# Fitting an antibody to a lipid transfer protein

The surface this binder covers is a patch of strands and neighbouring loops on the phosphatidylglycerol/phosphatidylinositol transfer protein of Anaeramoeba flamelloides. All structures and binding outcomes here come from computation, and none has been measured.

Target: MLKLLIVLLLVSTIYCKSWELCSSSEKDILTVKTVSIVPEPIQKGKNVTITFDGTLSEAIKDPANIHLEVYMSGIKIFTKDMDMCTAQNDVPCPISAGEHKLSQSFEVPAFVPTGEFTGKIVATNYDKKEVICIKFDEKIQG

Starting antibody Fv: VH: EVQLVESGGGLVQPGGSLRLSCAASGFTISDYRISWVRQAPGKGLEWVASIRPDRGITDYADSVKGRFTISADTSKNTAYLQMNSLRAEDTAVYYCARSEVHRHFLDLWGQGTLVTVSS VL: DIQMTQSPSSLSASVGDRVTITCRASQDIYGVLAWYQQKPGKAPKLLIYSASNLQSGVPSRFSGSGSGTDFTLTISSLQPEDFATYYCQQVFDLPYTFGQGTKVEIK

Predicted structure:
């Protein structure tokens, strides 16, 4: 608990954020207040958890998708689609409109090299409306 | 015109220190990644260190980790390599080079500066 | 560390010859590879990025191919200005290692 708080304080005072909303995000169902990525730096062969704190303008309903693309030096090295409604910890669909703190865990493949990656995460609702789209620039350690 | 110019090379004794400079013109270093690559006399190329100035992210070869420090001063559009605890095997021409932030291909190189570590 | 092994270490060729240089990675690098040319006393110059993409300003007689672990640089018709040392570099995994180089000499 205390170590996590210290890390969050150091990140907020030292580094620019490692993510940004996509240009398509003005009409997104999720209006994000904060995004957290744990752990930082990301560890290969282990899970990373991304938490979105924000407001949904509409309910999220099954089937909903999370699409991940990861690039190294402009080359797509990994892509994955996951069911948003079954991949989550304790938030079953439908997820009502309103304020939420939504978490998604990703297993980082062991083959991913140490270094900096770019990527994109796009979540879409049952009707293909965009829930959120973020681009990221993250370092992975082994 | 777009260029990188290294300076600060010279003769230094083992255990000594030296600071190399890499001055950029025609582009802003905070939009790119700057790397140092060295070449010992008659030998091949060895990547030494890289910095992404916009985020302060640095990486080092194991052979220099703990002895060398890469840094950038964006107000001077210049990257630096602080070399401490120098050894004879650090004798090389040191090149600075640029890559796009998300691609590590070195598309612009300086002409290099010679560092000689000898008694 | 990923080892990059070039073959041959040197070669002799005549103007007009087709020259092929190979580079083998010790593991899959997903095509995240560059080729550089270095003339004596000069800095290296980027020729090919992402295994097969020709850098702007590089003559079309240069080409790159390969994926996985095996990569090739080809000069379709060697010119006098092409006598140099050629290096491959992987930039997939830290540390970003170079091959040992291939010296192309006039016959």
């Amino acid at each position: 608990m205390l170590k996590l708080l210290i890390v969050l304080l150091l990140v907020s005072t030292i580094y620019c954020k490692s993510w940004e909303l996509c240009s398509s995000s003005e009409k997104d169902i999720l209006t994000v207040k904060t995004v957290s990525i744990v752990p930082e730096p990301i560890q290969k062969g282990k899970n990373v958890t991304i938490t979105f704190d924000g407001t949904l303008s509409e309910a999220i309903k099954d089937p909903a998708n999370i699409h991940l693309e990861v690039y190294m030096s402009g080359i797509k090295i990994f892509t994955k689609d996951m069911d948003m409604c079954t991949a989550q910890n304790d938030v079953p669909c439908p997820i009502s409109a309103g304020e939420h703190k939504l978490s998604q865990s990703f297993e980082v493949p062991a083959f991913v090299p140490t270094g900096e990656f770019t990527g994109k995460i796009v979540a879409t609702n049952y009707d293909k409306k965009e829930v959120i789209c973020i681009k990221f620039d993250e370092k992975i350690q082994g | 015109e777009v260029q990188l110019v290294e300076s600060g090379g010279g003769l230094v004794q083992p255990g000594g220190s030296l600071r190399l400079s890499c001055a950029a013109s025609g582009f802003t270093i905070s939009d790119y990644r700057i790397s140092w690559v060295r070449q010992a006399p008659g030998k091949g190329l060895e990547w030494v260190a890289s910095i992404r100035p916009d985020r302060g992210i640095t990486d080092y070869a194991d052979s220099v980790k703990g002895r060398f420090t890469i840094s950038a001063d964006t107000s001077k559009n210049t990257a630096y390599l602080q070399m401490n605890s120098l050894r004879a095997e650090d004798t090389a021409v040191y090149y600075c080079a640029r890559s796009e932030v998300h691609r590590h291909f070195l598309d612009l190189w300086g002409q290099g500066t010679l560092v000689t570590v000898s008694s | 560390d990923i080892q990059m092994t070039q073959s041959p270490s040197s070669l002799s060729a005549s103007v007009g010859d087709r020259v092929t240089i190979t580079c083998r990675a010790s593991q899959d690098i997903y095509g995240v590879l560059a080729w550089y040319q270095q003339k004596p006393g000069k800095a290296p110059k980027l020729l090919i990025y992402s295994a097969s993409n020709l850098q702007s300003g590089v003559p079309s007689r240069f080409s790159g191919s390969g994926s996985g672990t095996d990569f090739t640089l080809t000069i379709s018709s060697l010119q006098p200005e092409d006598f140099a040392t050629y290096y491959c570099q992987q930039v997939f995994d830290l540390p970003y290692t170079f091959g040992q180089g291939t010296k192309v000499e006039i016959k």

H: and L: mark the binder's heavy and light chains, and unprefixed residues belong to the target. Numbering is sequential along each chain. Each mutant is compared with the parent, the best design so far.

## Mutant 1

Q: The starting design has no reliable placement on the target. Suppose H:Arg103→Ser were present in CDR-H3. Would predicted binding be poorer?

A: No, better, and this becomes the parent. The binder now adopts a defined position, with the serine grazing Ser73. So slight a contact does not explain the gain.

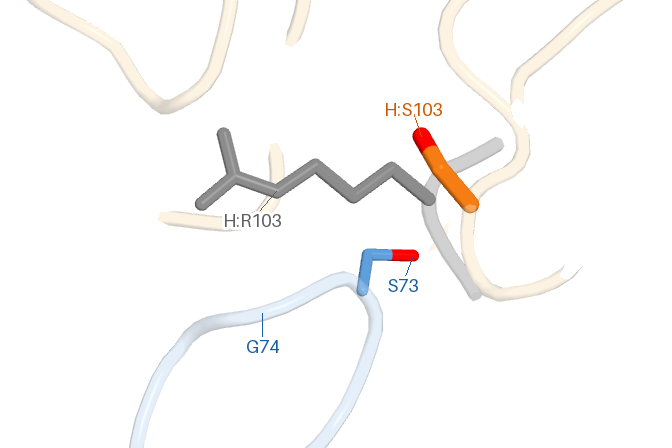
H:Arg103→Ser near Ser73 and Gly74, with the old side chain gray, the new one orange and target residues blue. Each close-up shows one of several predicted models, with close polar atoms joined by dashes; the description keeps to bonds found in a majority of the models.

## Mutant 2

Q: H:Arg55 in CDR-H2 rests against Ser18, forms a salt bridge with Asp137 and hydrogen-bonds to its backbone. Is the H:Arg55→Gly mutant predicted to bind worse than the parent?

A: Yes, worse. The model can no longer place the binder reliably. Glycine has neither reach nor charge, so an anchor is probably lost.

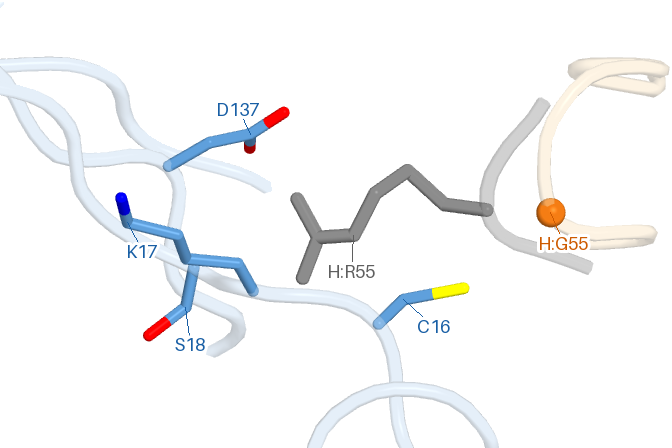
H:Arg55→Gly with Cys16, Lys17, Ser18 and Asp137.

## Mutant 3

Q: Consider H:Phe105→Asn, replacing a CDR-H3 ring that lies against Ser73. Does it raise, lower or preserve predicted binding?

A: It lowers it, leaving no dependable arrangement. This particular parent may need the ring's packing to stay seated.

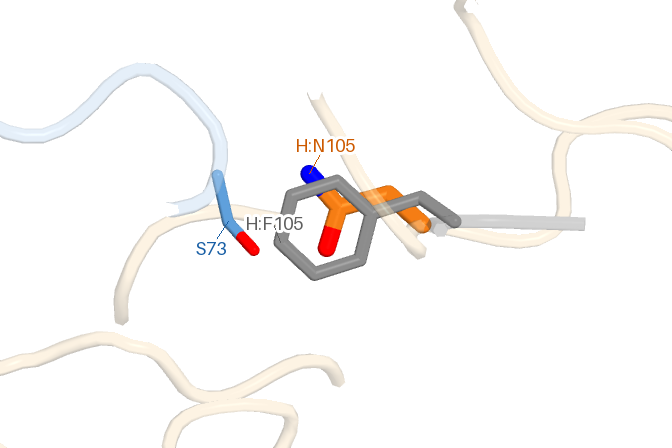
H:Phe105→Asn beside Ser73.

## Mutant 4

Q: H:Ser30 in CDR-H1 has no lasting contact, H:Asp54 in CDR-H2 brushes Cys16, and H:Ser103 grazes Ser73. With H:Ser30→Tyr, H:Asp54→Ala and H:Ser103→Arg, would the modelled grip be firmer?

A: Yes, and all three carry forward. The tyrosine skims Ile14, Tyr15 and Cys16, the alanine makes a backbone-to-backbone hydrogen bond with Cys16, and the restored arginine packs against Ser73. H:Arg55 also reaches Cys16. Closer engagement of that loop may help, though no single substitution can take the credit.

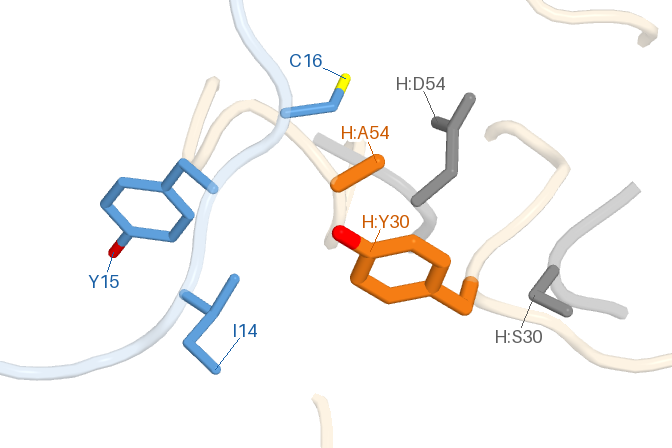
H:Asp54→Ala and H:Ser30→Tyr with Ile14, Tyr15 and Cys16.

## Mutant 5

Q: H:Arg33 in CDR-H1 forms a salt bridge with Glu116, L:Gly31 in CDR-L1 brushes Ile75, and L:Phe92 in CDR-L3 lies against Ile77 and Pro113. Suppose H:Arg33→Leu, L:Gly31→Asp and L:Phe92→Leu were present. Would predicted binding be poorer?

A: Yes, far poorer, with no trustworthy placement. Losing a charge pair, putting an acid beside isoleucine and shrinking a hydrophobic contact could each contribute.

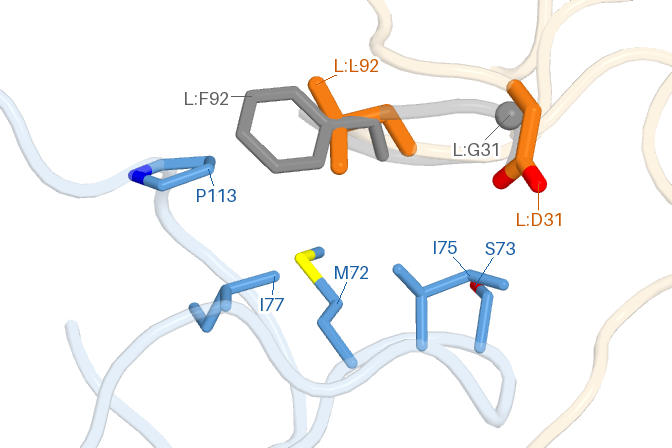
L:Phe92→Leu and L:Gly31→Asp with Met72, Ser73, Ile75, Ile77 and Pro113.

## Mutant 6

Q: L:Tyr30 in CDR-L1 leans on Ile77. Is the L:Tyr30→Phe mutant predicted to bind worse?

A: No, they are comparable, and tyrosine stays. Phenylalanine makes the same contact, suggesting that the hydroxyl adds little.

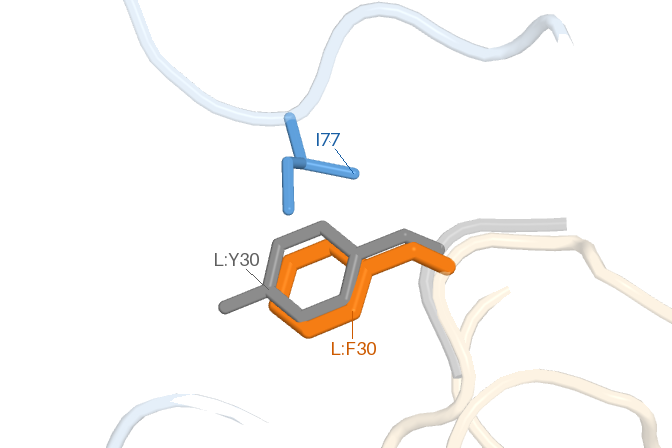
L:Tyr30→Phe beside Ile77.

## Mutant 7

Q: Consider L:Asp93→Ser in CDR-L3, where aspartate meets Pro113 and hydrogen-bonds to the Thr114 backbone. Does predicted binding rise, fall or hold?

A: It rises, and the substitution is kept. Serine retains those contacts and adds a hydrogen bond to Thr114. The L:Leu94 backbone also bonds to Thr114, and L:Phe92 reaches Met72. The smaller residue may let this parent's loop settle closer.

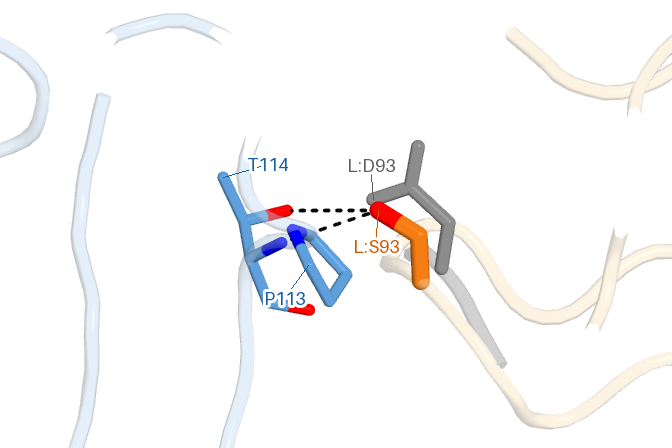
L:Asp93→Ser with Pro113 and Thr114.

## Mutant 8

Q: H:Ala54 pairs with Cys16 through their backbones. Had the parent carried H:Ala54→Ser, would it be expected to hold on more firmly?

A: Yes, more firmly, so serine is adopted. The backbone bond persists and nothing new appears, so the contacts leave the gain unexplained.

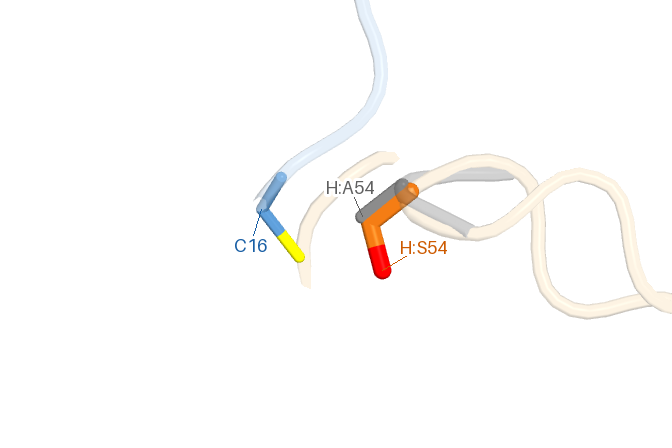
H:Ala54→Ser beside Cys16.

## Mutant 9

Q: H:Ile57 in CDR-H2 and H:His104 in CDR-H3 both press on Glu116, and the histidine's backbone bonds to Ser73. L:Gly31 brushes Ile75. Suppose H:Ile57→Phe, H:His104→Lys and L:Gly31→Ala were present. Would predicted binding be poorer?

A: No, better, and this is the new parent. Phenylalanine spans Glu116 and Lys139. Lysine stays against Glu116 and bonds to its backbone instead of Ser73, while alanine only skims Ile75.

L:Tyr30 gains a hydrogen bond to the Ile77 backbone, and the L:Val91 backbone gains one to Ser73. L:Ser50 leaves Ile75, and L:Leu94 loses its added bond to Thr114. Broader packing and positive charge near Glu116 plausibly help, but their effects cannot be separated.

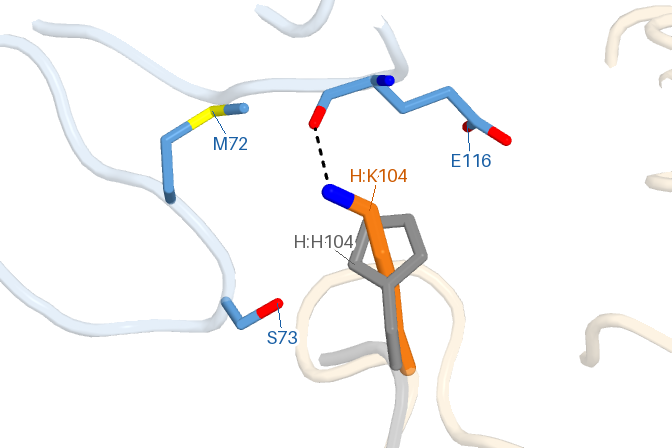
H:His104→Lys with Met72, Ser73 and Glu116.

## Mutant 10

Q: L:Tyr30 now both touches Ile77 and bonds to its backbone. Is L:Tyr30→Phe predicted to bind worse than this parent?

A: No, about the same, and the parent stands. The bond disappears while the packing survives, again pointing to the ring as the useful part.

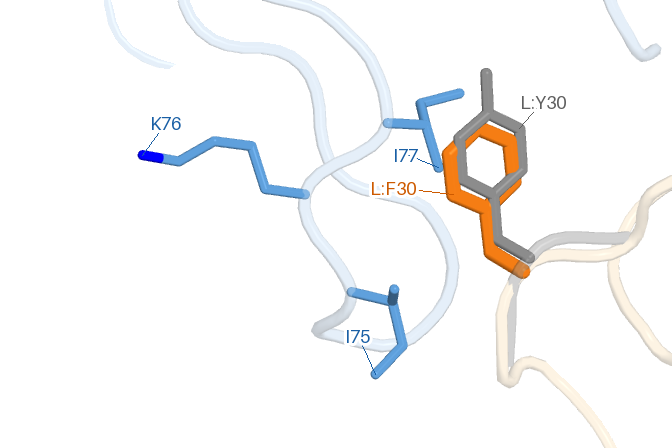
L:Tyr30→Phe with Ile75, Lys76 and Ile77.

## Mutant 11

Q: Consider H:Phe105→Asn in the current parent, where the ring still meets Ser73. Does it raise, lower or preserve predicted binding?

A: It preserves it, and is not adopted. Asparagine makes no lasting contact, and H:His102 loses its backbone pairing with Gly74. Contacts gained since mutant 3 may now make the ring dispensable.

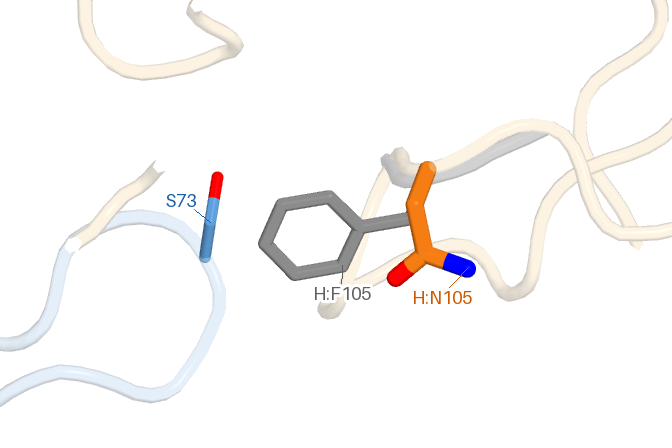
H:Phe105→Asn next to Ser73.

## Mutant 12

Q: H:Arg55 now lies against Cys16 and Ser18, forms salt bridges with Glu40 and Asp137, and bonds to the Asp137 backbone. In CDR-L3, the L:Val91 backbone bonds to Ser73, and L:Phe92 covers Met72, Ile77 and Pro113. With H:Arg55→Asn, L:Val91→Gln and L:Phe92→Trp, would the modelled grip be firmer?

A: No, far weaker. Both light-chain replacements keep their contacts, but asparagine merely grazes Glu116. Hydrogen bonds from H:Tyr30 to Ile14, H:Ser54 to Cys16 and H:His102 to Asp137 vanish. Losing arginine is the likeliest cause, consistent with mutant 2, though it is not isolated here.

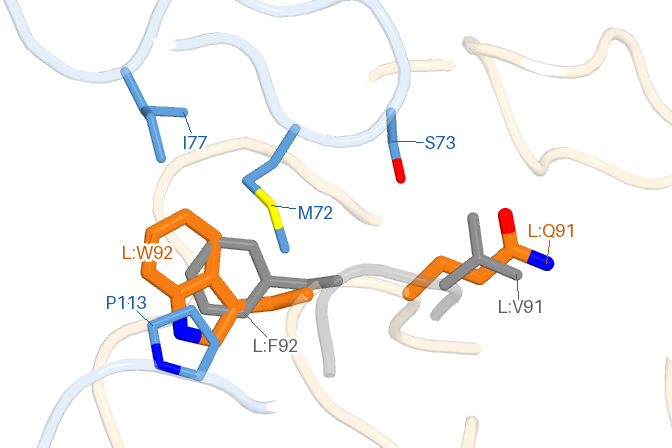
L:Phe92→Trp and L:Val91→Gln with Met72, Ser73, Ile77 and Pro113.

## Mutant 13

Q: H:His102 in CDR-H3 pairs backbones with Gly74, rests on Thr118 and bonds to Asp137. L:Ala31 skims Ile75, and L:Ser93 engages Pro113 and Thr114. Suppose H:His102→Lys, L:Ala31→Lys and L:Ser93→Asp were present. Would predicted binding be poorer?

A: No, about as good, so the parent remains. H:Lys102 keeps only the Gly74 pairing, L:Lys31 packs against Ile75, and aspartate reproduces serine's contacts. L:Val91 loses its bond to Ser73. Gains and losses may cancel.

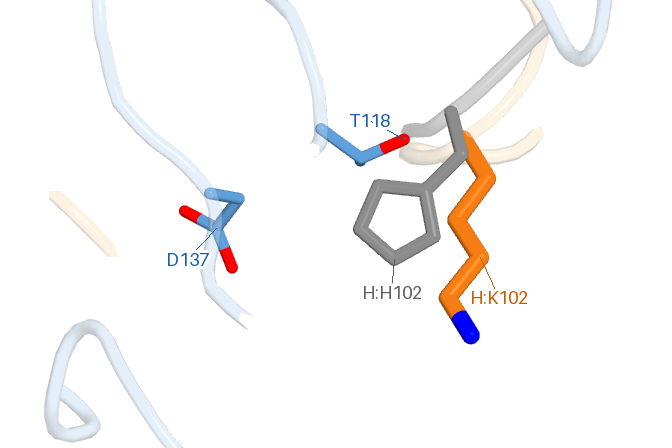
H:His102→Lys with Thr118 and Asp137.

## Mutant 14

Q: H:Ser54 pairs backbones with Cys16, and H:Phe57 spans Glu116 and Lys139. L:Leu94 in CDR-L3 pairs backbones with Thr114 and rests on it and Gly115. Is the mutant with H:Ser54→Asp, H:Phe57→Ala and L:Leu94→Asn predicted to bind worse?

A: Yes, far worse. Aspartate loses Cys16, alanine only brushes Glu116, and asparagine bonds to Thr114 without leucine's packing. The H:Tyr30–Ile14, H:Arg55–Glu40 and H:His102–Gly74 links also break. H:Arg55 and H:His102 gain packing against Asp137, and H:Lys104 bonds to Ser73, but apparently these cannot offset the lost packing and loop contacts.

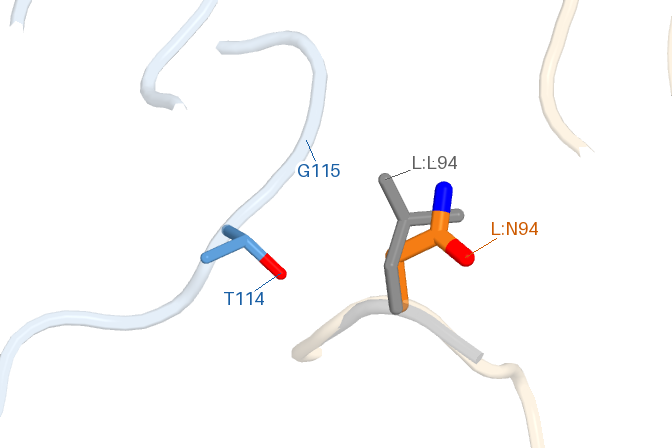
L:Leu94→Asn with Thr114 and Gly115.

## What the target wants

The best design is mutant 9, predicted to bind far better than the start, with a confidently modelled interface.

Final sequence: VH: EVQLVESGGGLVQPGGSLRLSCAASGFTIYDYRISWVRQAPGKGLEWVASIRPSRGFTDYADSVKGRFTISADTSKNTAYLQMNSLRAEDTAVYYCARSEVHRKFLDLWGQGTLVTVSS VL: DIQMTQSPSSLSASVGDRVTITCRASQDIYAVLAWYQQKPGKAPKLLIYSASNLQSGVPSRFSGSGSGTDFTLTISSLQPEDFATYYCQQVFSLPYTFGQGTKVEIK

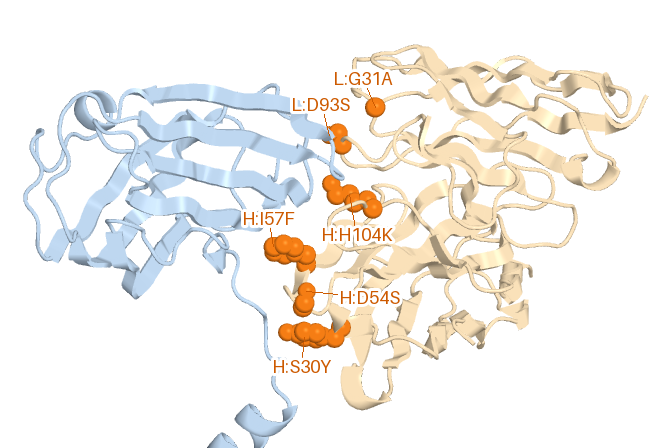
The whole final complex, with the target pale blue, the binder pale orange and side chains that differ from the start as orange spheres.

The predictions favor positive side chains facing the target's acids: H:Arg55 at Glu40 and Asp137, H:Arg33 and H:Lys104 at Glu116, and H:Arg52 between Glu116 and Asp137. The last is never varied. They also favor a small neutral residue, preferably serine, at H:54 beside Cys16. H:Tyr30 near Ile14 and H:Phe57 over Glu116 and Lys139 belong to improved designs, but neither is tested alone.

On the light chain, the modelled interface pairs hydrophobic side chains with Met72, Ile75, Ile77 and Pro113, chiefly L:Val32, L:Phe92 and either tested ring at L:30. L:Ser93 and L:Leu94 hold the Thr114 loop. H:Phe105 seems to matter less once other contacts are established.

Above all, avoid replacing H:Arg55 with a short, uncharged residue. Be wary too of acids at H:54 or L:31, and of trimming H:Arg33, H:Phe57, L:Phe92 or L:Leu94, although those predicted losses come only from combined substitutions.